Scientist: The target is the Mesorhizobium toxin ParE1/3/4: MAYKVTYRPLAVGDLDRIYDFIALDSAERAFSYVSRIRDHCDKLSEMPERGVPRDDLAPGVRTLSFERRVLIAYRVDHNAVRIVRVFYAGQDFPSEWVES

The starting binder is a nanobody, numbered sequentially along its chain: QVQLQESGGGLVQPGGSLRLSCAASGSIFRIYDLGWYRQAPGKQREQVATILSNGGTKYADSVKGRFTISRDNAKNTVYLQMNSLKPEDTAVYYCNAARFRPFGPNPESWGQGTQVTVSS

This is the structural model for those sequences.
Amino acid sequence: MAYKVTYRPLAVGDLDRIYDFIALDSAERAFSYVSRIRDHCDKLSEMPERGVPRDDLAPGVRTLSFERRVLIAYRVDHNAVRIVRVFYAGQDFPSEWVES
Amino acid sequence: QVQLQESGGGLVQPGGSLRLSCAASGSIFRIYDLGWYRQAPGKQREQVATILSNGGTKYADSVKGRFTISRDNAKNTVYLQMNSLKPEDTAVYYCNAARFRPFGPNPESWGQGTQVTVSS
């Protein structure tokens, strides 16, 4: 059974900011890079438990890395994968977990 | 989102020239694609010229060789230089700004429009 991959508002905003940052240099590279992040997330539809459990961040959170520069944080529900945050370029985790 | 304000419209004789300006505020101008559109009475709005964030340009066939779009990222302004104006160029001209967003609809903003009238 395939899980539906969805993006929460803060994750959408995280990806918008990644796009904007790269687009200052090249809109073409920004589009390509964010598209590849989304393709990577889409693979969770078939393998929702692929990421590393990170209950230390928040109960039930998993993380999946992309090219050692992006950390995707998500939760798995009944038939859905919810992308809750996307961290870029070695960002420190916030002192308090914030998600939408 | 950006806010857009056009200026430079007016009345001009056939063969004349005008320069339209569109000043932007409120967001990162550099990542936007910008454009000029026009609408004559009783007609649908049509694209006139577009300039991408990378500087690439496109023109409607009816204005090629006569109109030039340019942008000044330092002044957050896009321009339309209109030369060899014809009566069929008479319309309200609208500035447009759009950017890509990874999810949902791409944000798009329009100016209020400026009237260009080409008449003898």

Where do they meet?

Colleague: Mostly along the target's helices, where acidic Asp16 and Asp20 lie beside a largely hydrophobic patch that includes Val12, Leu15, Tyr19, Phe31, Val34 and, from a strand, Tyr7. The binder's CDR3 covers this area, while CDR1 reaches toward target Ala23 and Leu24. Every structure and outcome here is computed, not measured.

Scientist: How would binding shift with N54H in CDR2 plus R101H and P102D in CDR3?

Colleague: It would probably weaken sharply, and no reliable pose emerges. In the starting binder, Asn54 hydrogen-bonds to target Glu28, Arg101 forms a salt bridge with target Asp16, and Pro102 rests against target Asp16, Tyr19 and Val34. Putting a carboxylate beside an acid and a hydrophobic surface looks costly, though the edits can't be separated.

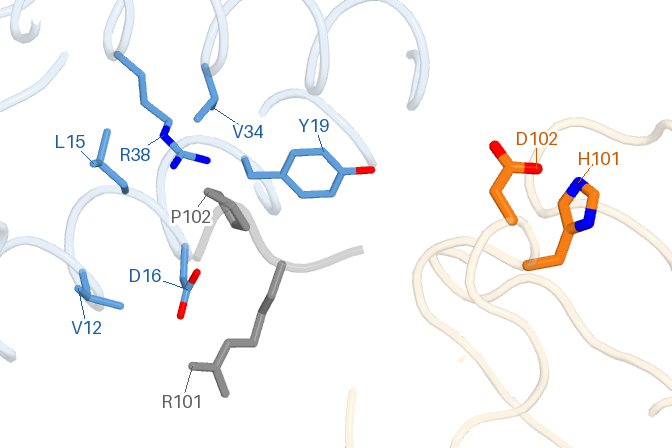
P102D and R101H laid onto the starting pose near target Asp16, Tyr19 and Val34, with old side chains gray, new ones orange and target residues blue. Dashes in these pictures mark polar contacts in a single prediction; the discussion ignores those that don't recur across predictions.

Scientist: What's the effect of R99S, P102F and F103M, all in CDR3?

Colleague: Negative, and strongly so in the prediction, which finds no convincing placement. Serine cannot reproduce the salt bridge from binder Arg99 to target Asp20. The other edits reshape the loop's tip, where binder Phe103 lies against target Tyr7, Val12, Leu15 and Arg38. This mutant alone can't tell us which matters.

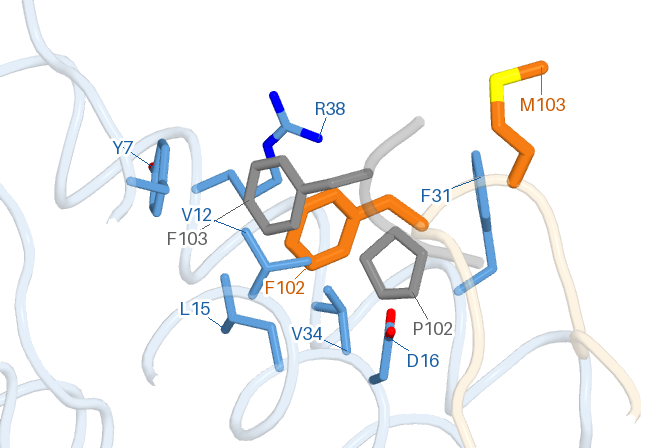
P102F and F103M near target Tyr7, Val12, Leu15 and Val34.

Scientist: Does pairing P102F and F103M with L52N in CDR2 reduce affinity?

Colleague: No, predicted affinity increases, and this becomes the current lead. Binder Phe102 reaches target Tyr7, Leu15, Val34 and Arg38, taking over much of the old Phe103's surface, and its backbone hydrogen-bonds to Asp16 and Arg38. Binder Met103 covers target Tyr7 and Val12, and binder Phe100 adds target Val34. Position 52 has no lasting contact before or after. The previous mutant shares both tip edits, so R99S is its likely problem, although L52N could be helping indirectly here.

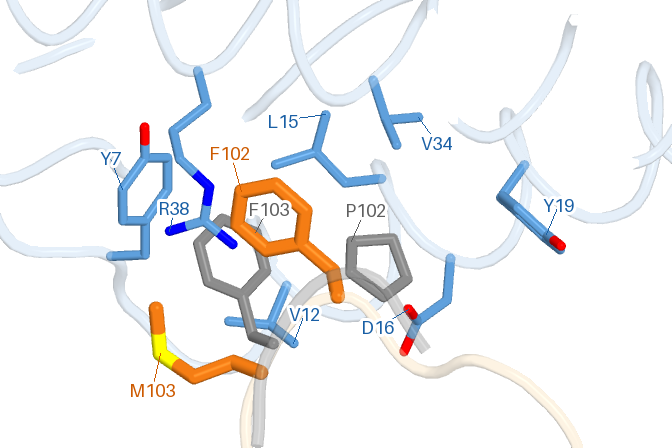
P102F and F103M beside target Tyr7, Val12, Leu15, Val34 and Arg38.

Scientist: Would N54D and R101G tighten or loosen the grip?

Colleague: Loosen it greatly, by prediction, leaving the pose uncertain. In the current lead, binder Asn54 only grazes the target, whereas Arg101 lies against target Asp16 and pairs with both Asp16 and Asp20. Glycine removes that whole side chain and may make the loop floppier.

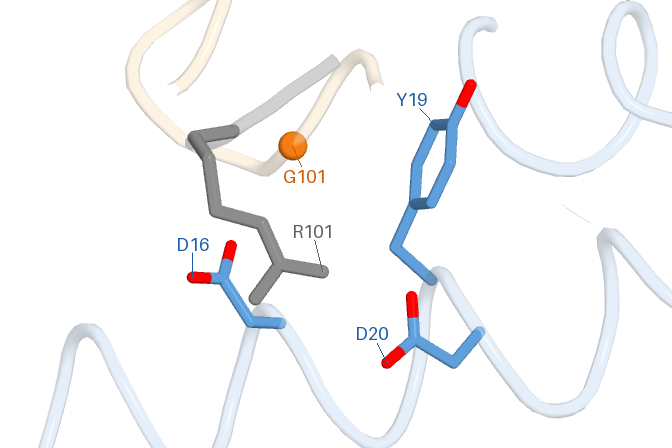
R101G near target Asp16, Tyr19 and Asp20.

Scientist: Do F100H, R101M and F102Y sacrifice binding strength?

Colleague: Yes, much of the predicted strength goes, along with any dependable pose. Binder Phe100 sits against target Tyr19, Phe31 and Val34, and Phe102 also occupies largely nonpolar surface. Histidine and tyrosine bring polar groups that may lack partners there. Methionine also gives up binder Arg101's salt bridges, so the blame is unresolved.

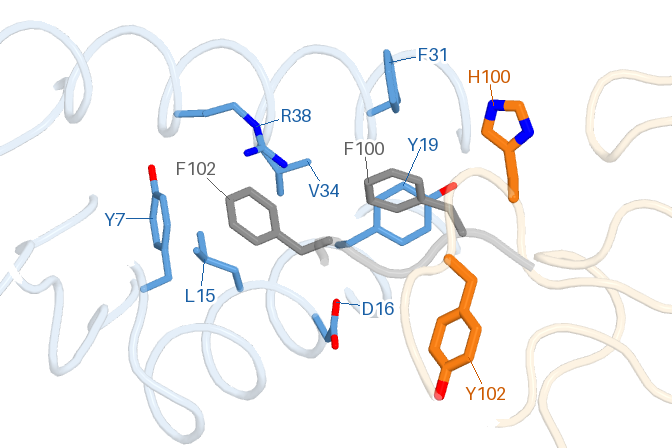
F102Y and F100H laid onto the lead's pose near target Leu15, Tyr19, Phe31 and Val34.

Scientist: Choose a label for N54D and R101G with P107L in CDR3: beneficial, detrimental or neutral.

Colleague: Detrimental, heavily, according to the prediction. Binder Pro107 has no regular contact with the target, and replacing it doesn't rescue the other two edits. The binder again has no settled position, and again lacks a side chain at 101 to meet target Asp16.

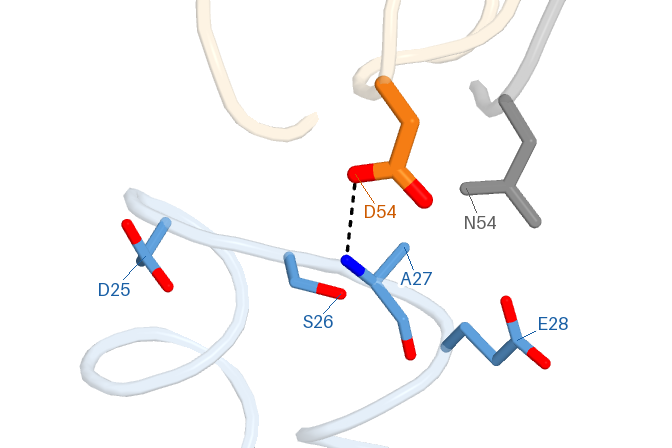
N54D near target Asp25, Ser26, Ala27 and Glu28.

Scientist: How would binding shift with R30K in CDR1, plus F100I and R101E?

Colleague: It would likely weaken a great deal, with no trustworthy complex to inspect. Binder Arg30 touches target Leu24 and hydrogen-bonds to its backbone, which lysine may not reproduce. Isoleucine removes the ring facing target Tyr19 and Phe31, and glutamate brings negative charge toward target Asp16 and Asp20. Any of these could contribute.

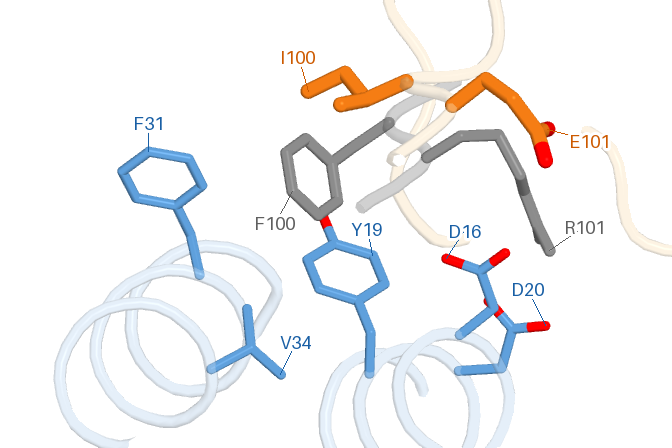
F100I and R101E laid onto the lead's pose near target Asp16, Tyr19, Asp20 and Phe31.

Scientist: And the effect of R30T, N54Q and F100K?

Colleague: Negative, by a wide predicted margin, and the binding mode is unresolved. Threonine is probably too short to replace binder Arg30 at target Leu24, and Asn54 has little contact to lose. Lysine at 100 offers a charge to the target's aromatic Tyr19 and Phe31, plausibly a poor exchange for phenylalanine.

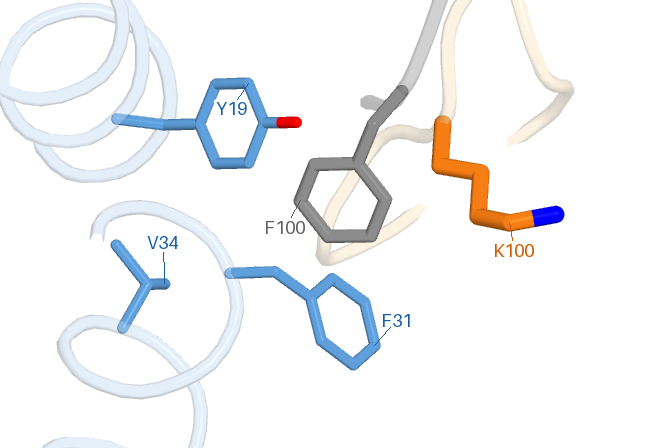
F100K near target Tyr19, Phe31 and Val34.

Scientist: Do S53T in CDR2 and R99P reduce affinity?

Colleague: Yes, computed affinity falls steeply, and no pose is credible. Binder Ser53 merely brushes target Ala27. Proline at 99 removes the salt bridge to target Asp20 and constrains the backbone, making it the likelier cause.

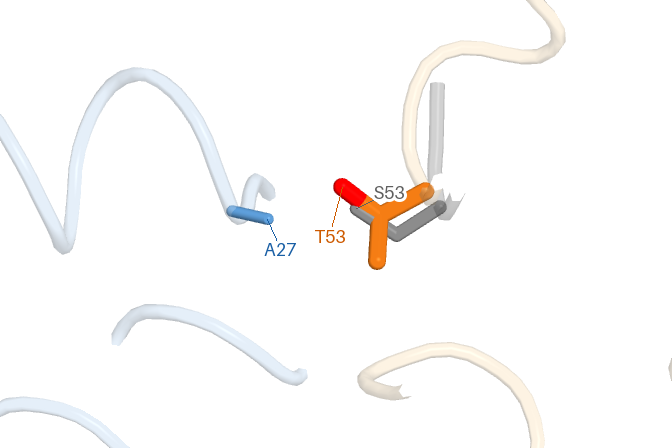
S53T laid onto the lead's pose beside target Ala27.

Scientist: Would S53I, R99M and F100L tighten or loosen the grip?

Colleague: Loosen it considerably, the prediction says, again without a clear pose. Methionine has length but no charge for target Asp20, and leucine is hydrophobic but offers target Tyr19 and Phe31 no flat ring. Isoleucine also adds bulk near target Ala27. Nonpolar character alone doesn't seem sufficient.

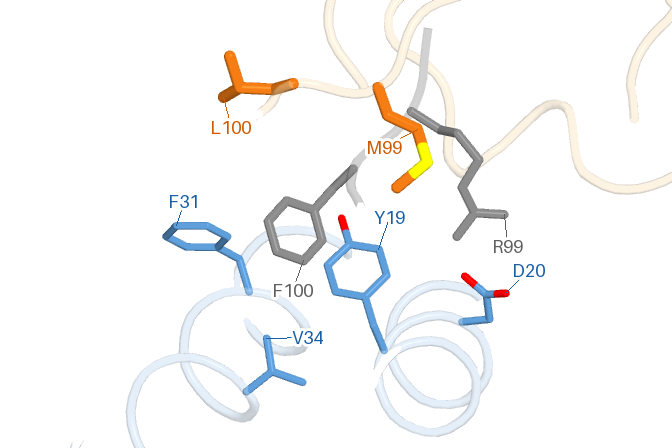
F100L and R99M laid onto the lead's pose near target Tyr19, Asp20 and Phe31.

Scientist: Do I31L in CDR1 and R101L sacrifice binding strength?

Colleague: No, predicted strength improves, making this the current lead. Binder Ile31 touches only target Ala23 in the preceding lead, while Leu31 spans Asp20, Ala23 and Leu24. Binder Leu101 gives up the salt bridges but still leans on target Asp16. Binder Phe102 trades target Tyr7 and Leu15 for Tyr19, Phe31 and Ser35, and binder Phe100 lets go of target Val34. So a positive charge at 101 is dispensable here, and a better fit may compensate, though neither edit earns the credit alone.

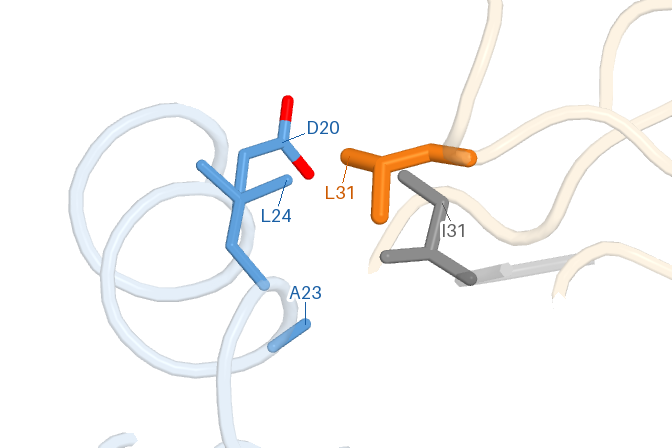
I31L beside target Asp20, Ala23 and Leu24.

Scientist: Which label fits R99K with L101R?

Colleague: Detrimental, in the prediction. Binder Lys99 keeps the salt bridge to target Asp20, but the restored Arg101 hardly reaches target Asp16. The pose moves: binder Phe102 returns to target Tyr7 and Leu15, leaving Tyr19, Phe31 and Ser35, while binder Phe100 regains target Val34. That suggests leucine at 101 supports the newer arrangement, although R99K may also contribute.

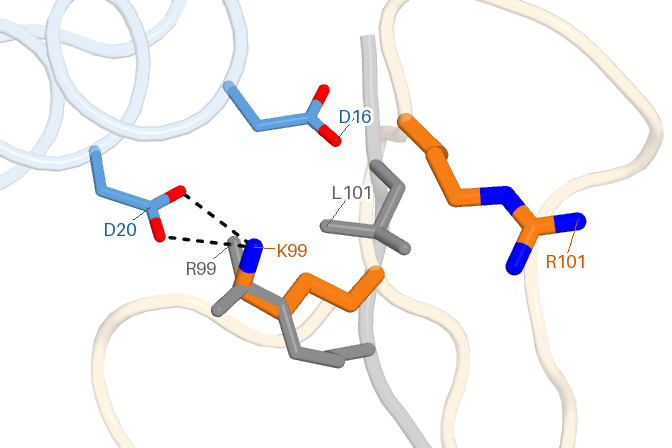
R99K and L101R near target Asp16 and Asp20.

Scientist: How would binding shift with I28T and L31F in CDR1, plus F102W?

Colleague: It would probably weaken drastically, and the binder finds no assured position. Threonine alters binder Ile28's contact with target Asp20. The other edits enlarge residues that are already well seated, binder Leu31 against target Ala23 and Leu24, and binder Phe102 among target Tyr19, Phe31, Val34, Ser35 and Arg38. Crowding is a reasonable guess.

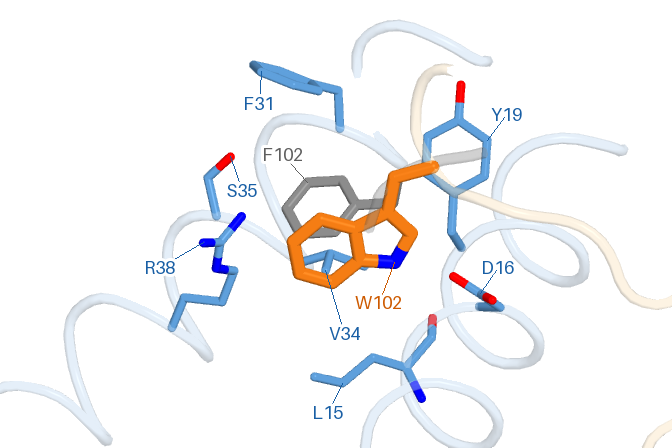
F102W among target Tyr19, Phe31, Val34, Ser35 and Arg38.

Scientist: What's the effect of N54D with A98K and G104S in CDR3?

Colleague: Positive, as computed, so this is now the current lead. Binder Gly104 has no persistent contact, but Ser104 hydrogen-bonds to target Asp16 through both backbone and side chain, while binder Met103 stops pressing against that residue. A small hydroxyl suits a carboxylate and is the most visible explanation. Binder positions 54 and 98 stay out of steady contact, though indirect effects are possible. Tolerating N54D here also points toward R101G in the earlier losses.

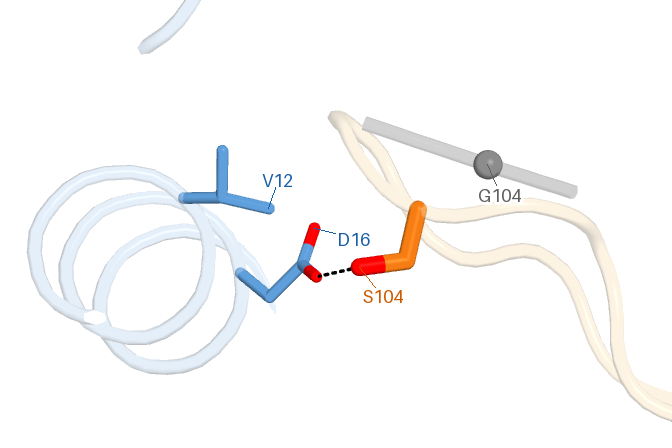
G104S near target Val12 and Asp16.

Scientist: Do I28V, L31M and R99K reduce affinity?

Colleague: Yes, predicted affinity drops markedly. Binder position 28 loses a faint touch on target Leu24, Met31 keeps target Asp20 and Leu24 but misses Ala23, and Lys99 retains the salt bridge. These small differences don't explain so large a drop. Both mutants with R99K fare worse, hinting that arginine offers more than charge.

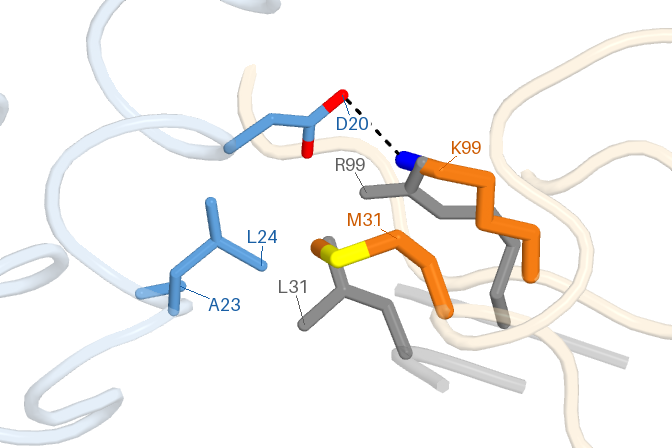
L31M and R99K near target Asp20, Ala23 and Leu24.

Scientist: Would R30W, R99Y and F100Q tighten or loosen the grip?

Colleague: Loosen it severely, in the prediction, with no believable pose. Tryptophan puts a bulky ring where binder Arg30 meets target Leu24, tyrosine cannot form a salt bridge with target Asp20, and glutamine offers a polar amide to target Tyr19 and Phe31. The separate costs are unknown.

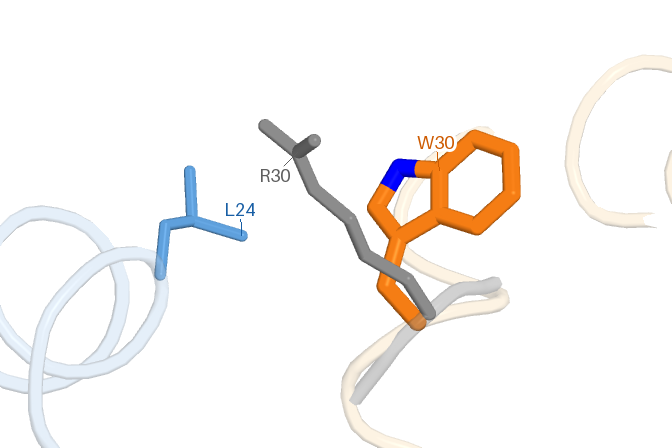
R30W laid onto the lead's pose beside target Leu24.

Scientist: Which design comes out best overall?

Colleague: The one carrying I31L, L52N, N54D, A98K, R101L, P102F, F103M and G104S. It is predicted to bind far better than the start, with moderate confidence in the interface. Its sequence is: QVQLQESGGGLVQPGGSLRLSCAASGSIFRLYDLGWYRQAPGKQREQVATINSDGGTKYADSVKGRFTISRDNAKNTVYLQMNSLKPEDTAVYYCNAKRFLFMSPNPESWGQGTQVTVSS

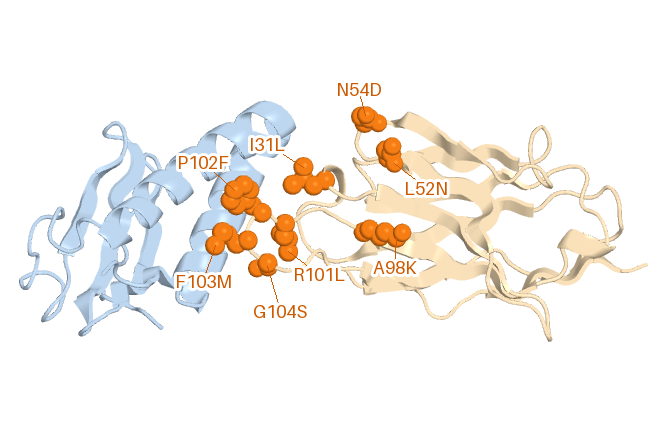
The whole final complex, with the target pale blue, the binder pale orange and side chains that differ from the start as orange spheres.

Scientist: So what does this target want from a binder?

Colleague: The predictions favor a hydrophobic CDR3 tip with polar anchors on either side. Binder Phe100 and Phe102 cover target Tyr19 and Phe31, with Phe102 extending to Val34, Ser35 and Arg38, while binder Met103 covers target Tyr7, Val12 and Leu15. Target Asp20 takes a salt bridge from binder Arg99. Target Asp16 accepts binder Leu101 alongside it and hydrogen bonds from Ser104 and the loop's backbone. In CDR1, Leu31 fits against target Ala23 and Leu24, and Arg30 also meets Leu24.

The predictions disfavor replacing binder Arg99 or Phe100, putting glycine at 101 or acids at 101 or 102, and enlarging Leu31 or Phe102. Because the edits come in groups, those warnings are inferences from patterns, and real binding remains unknown.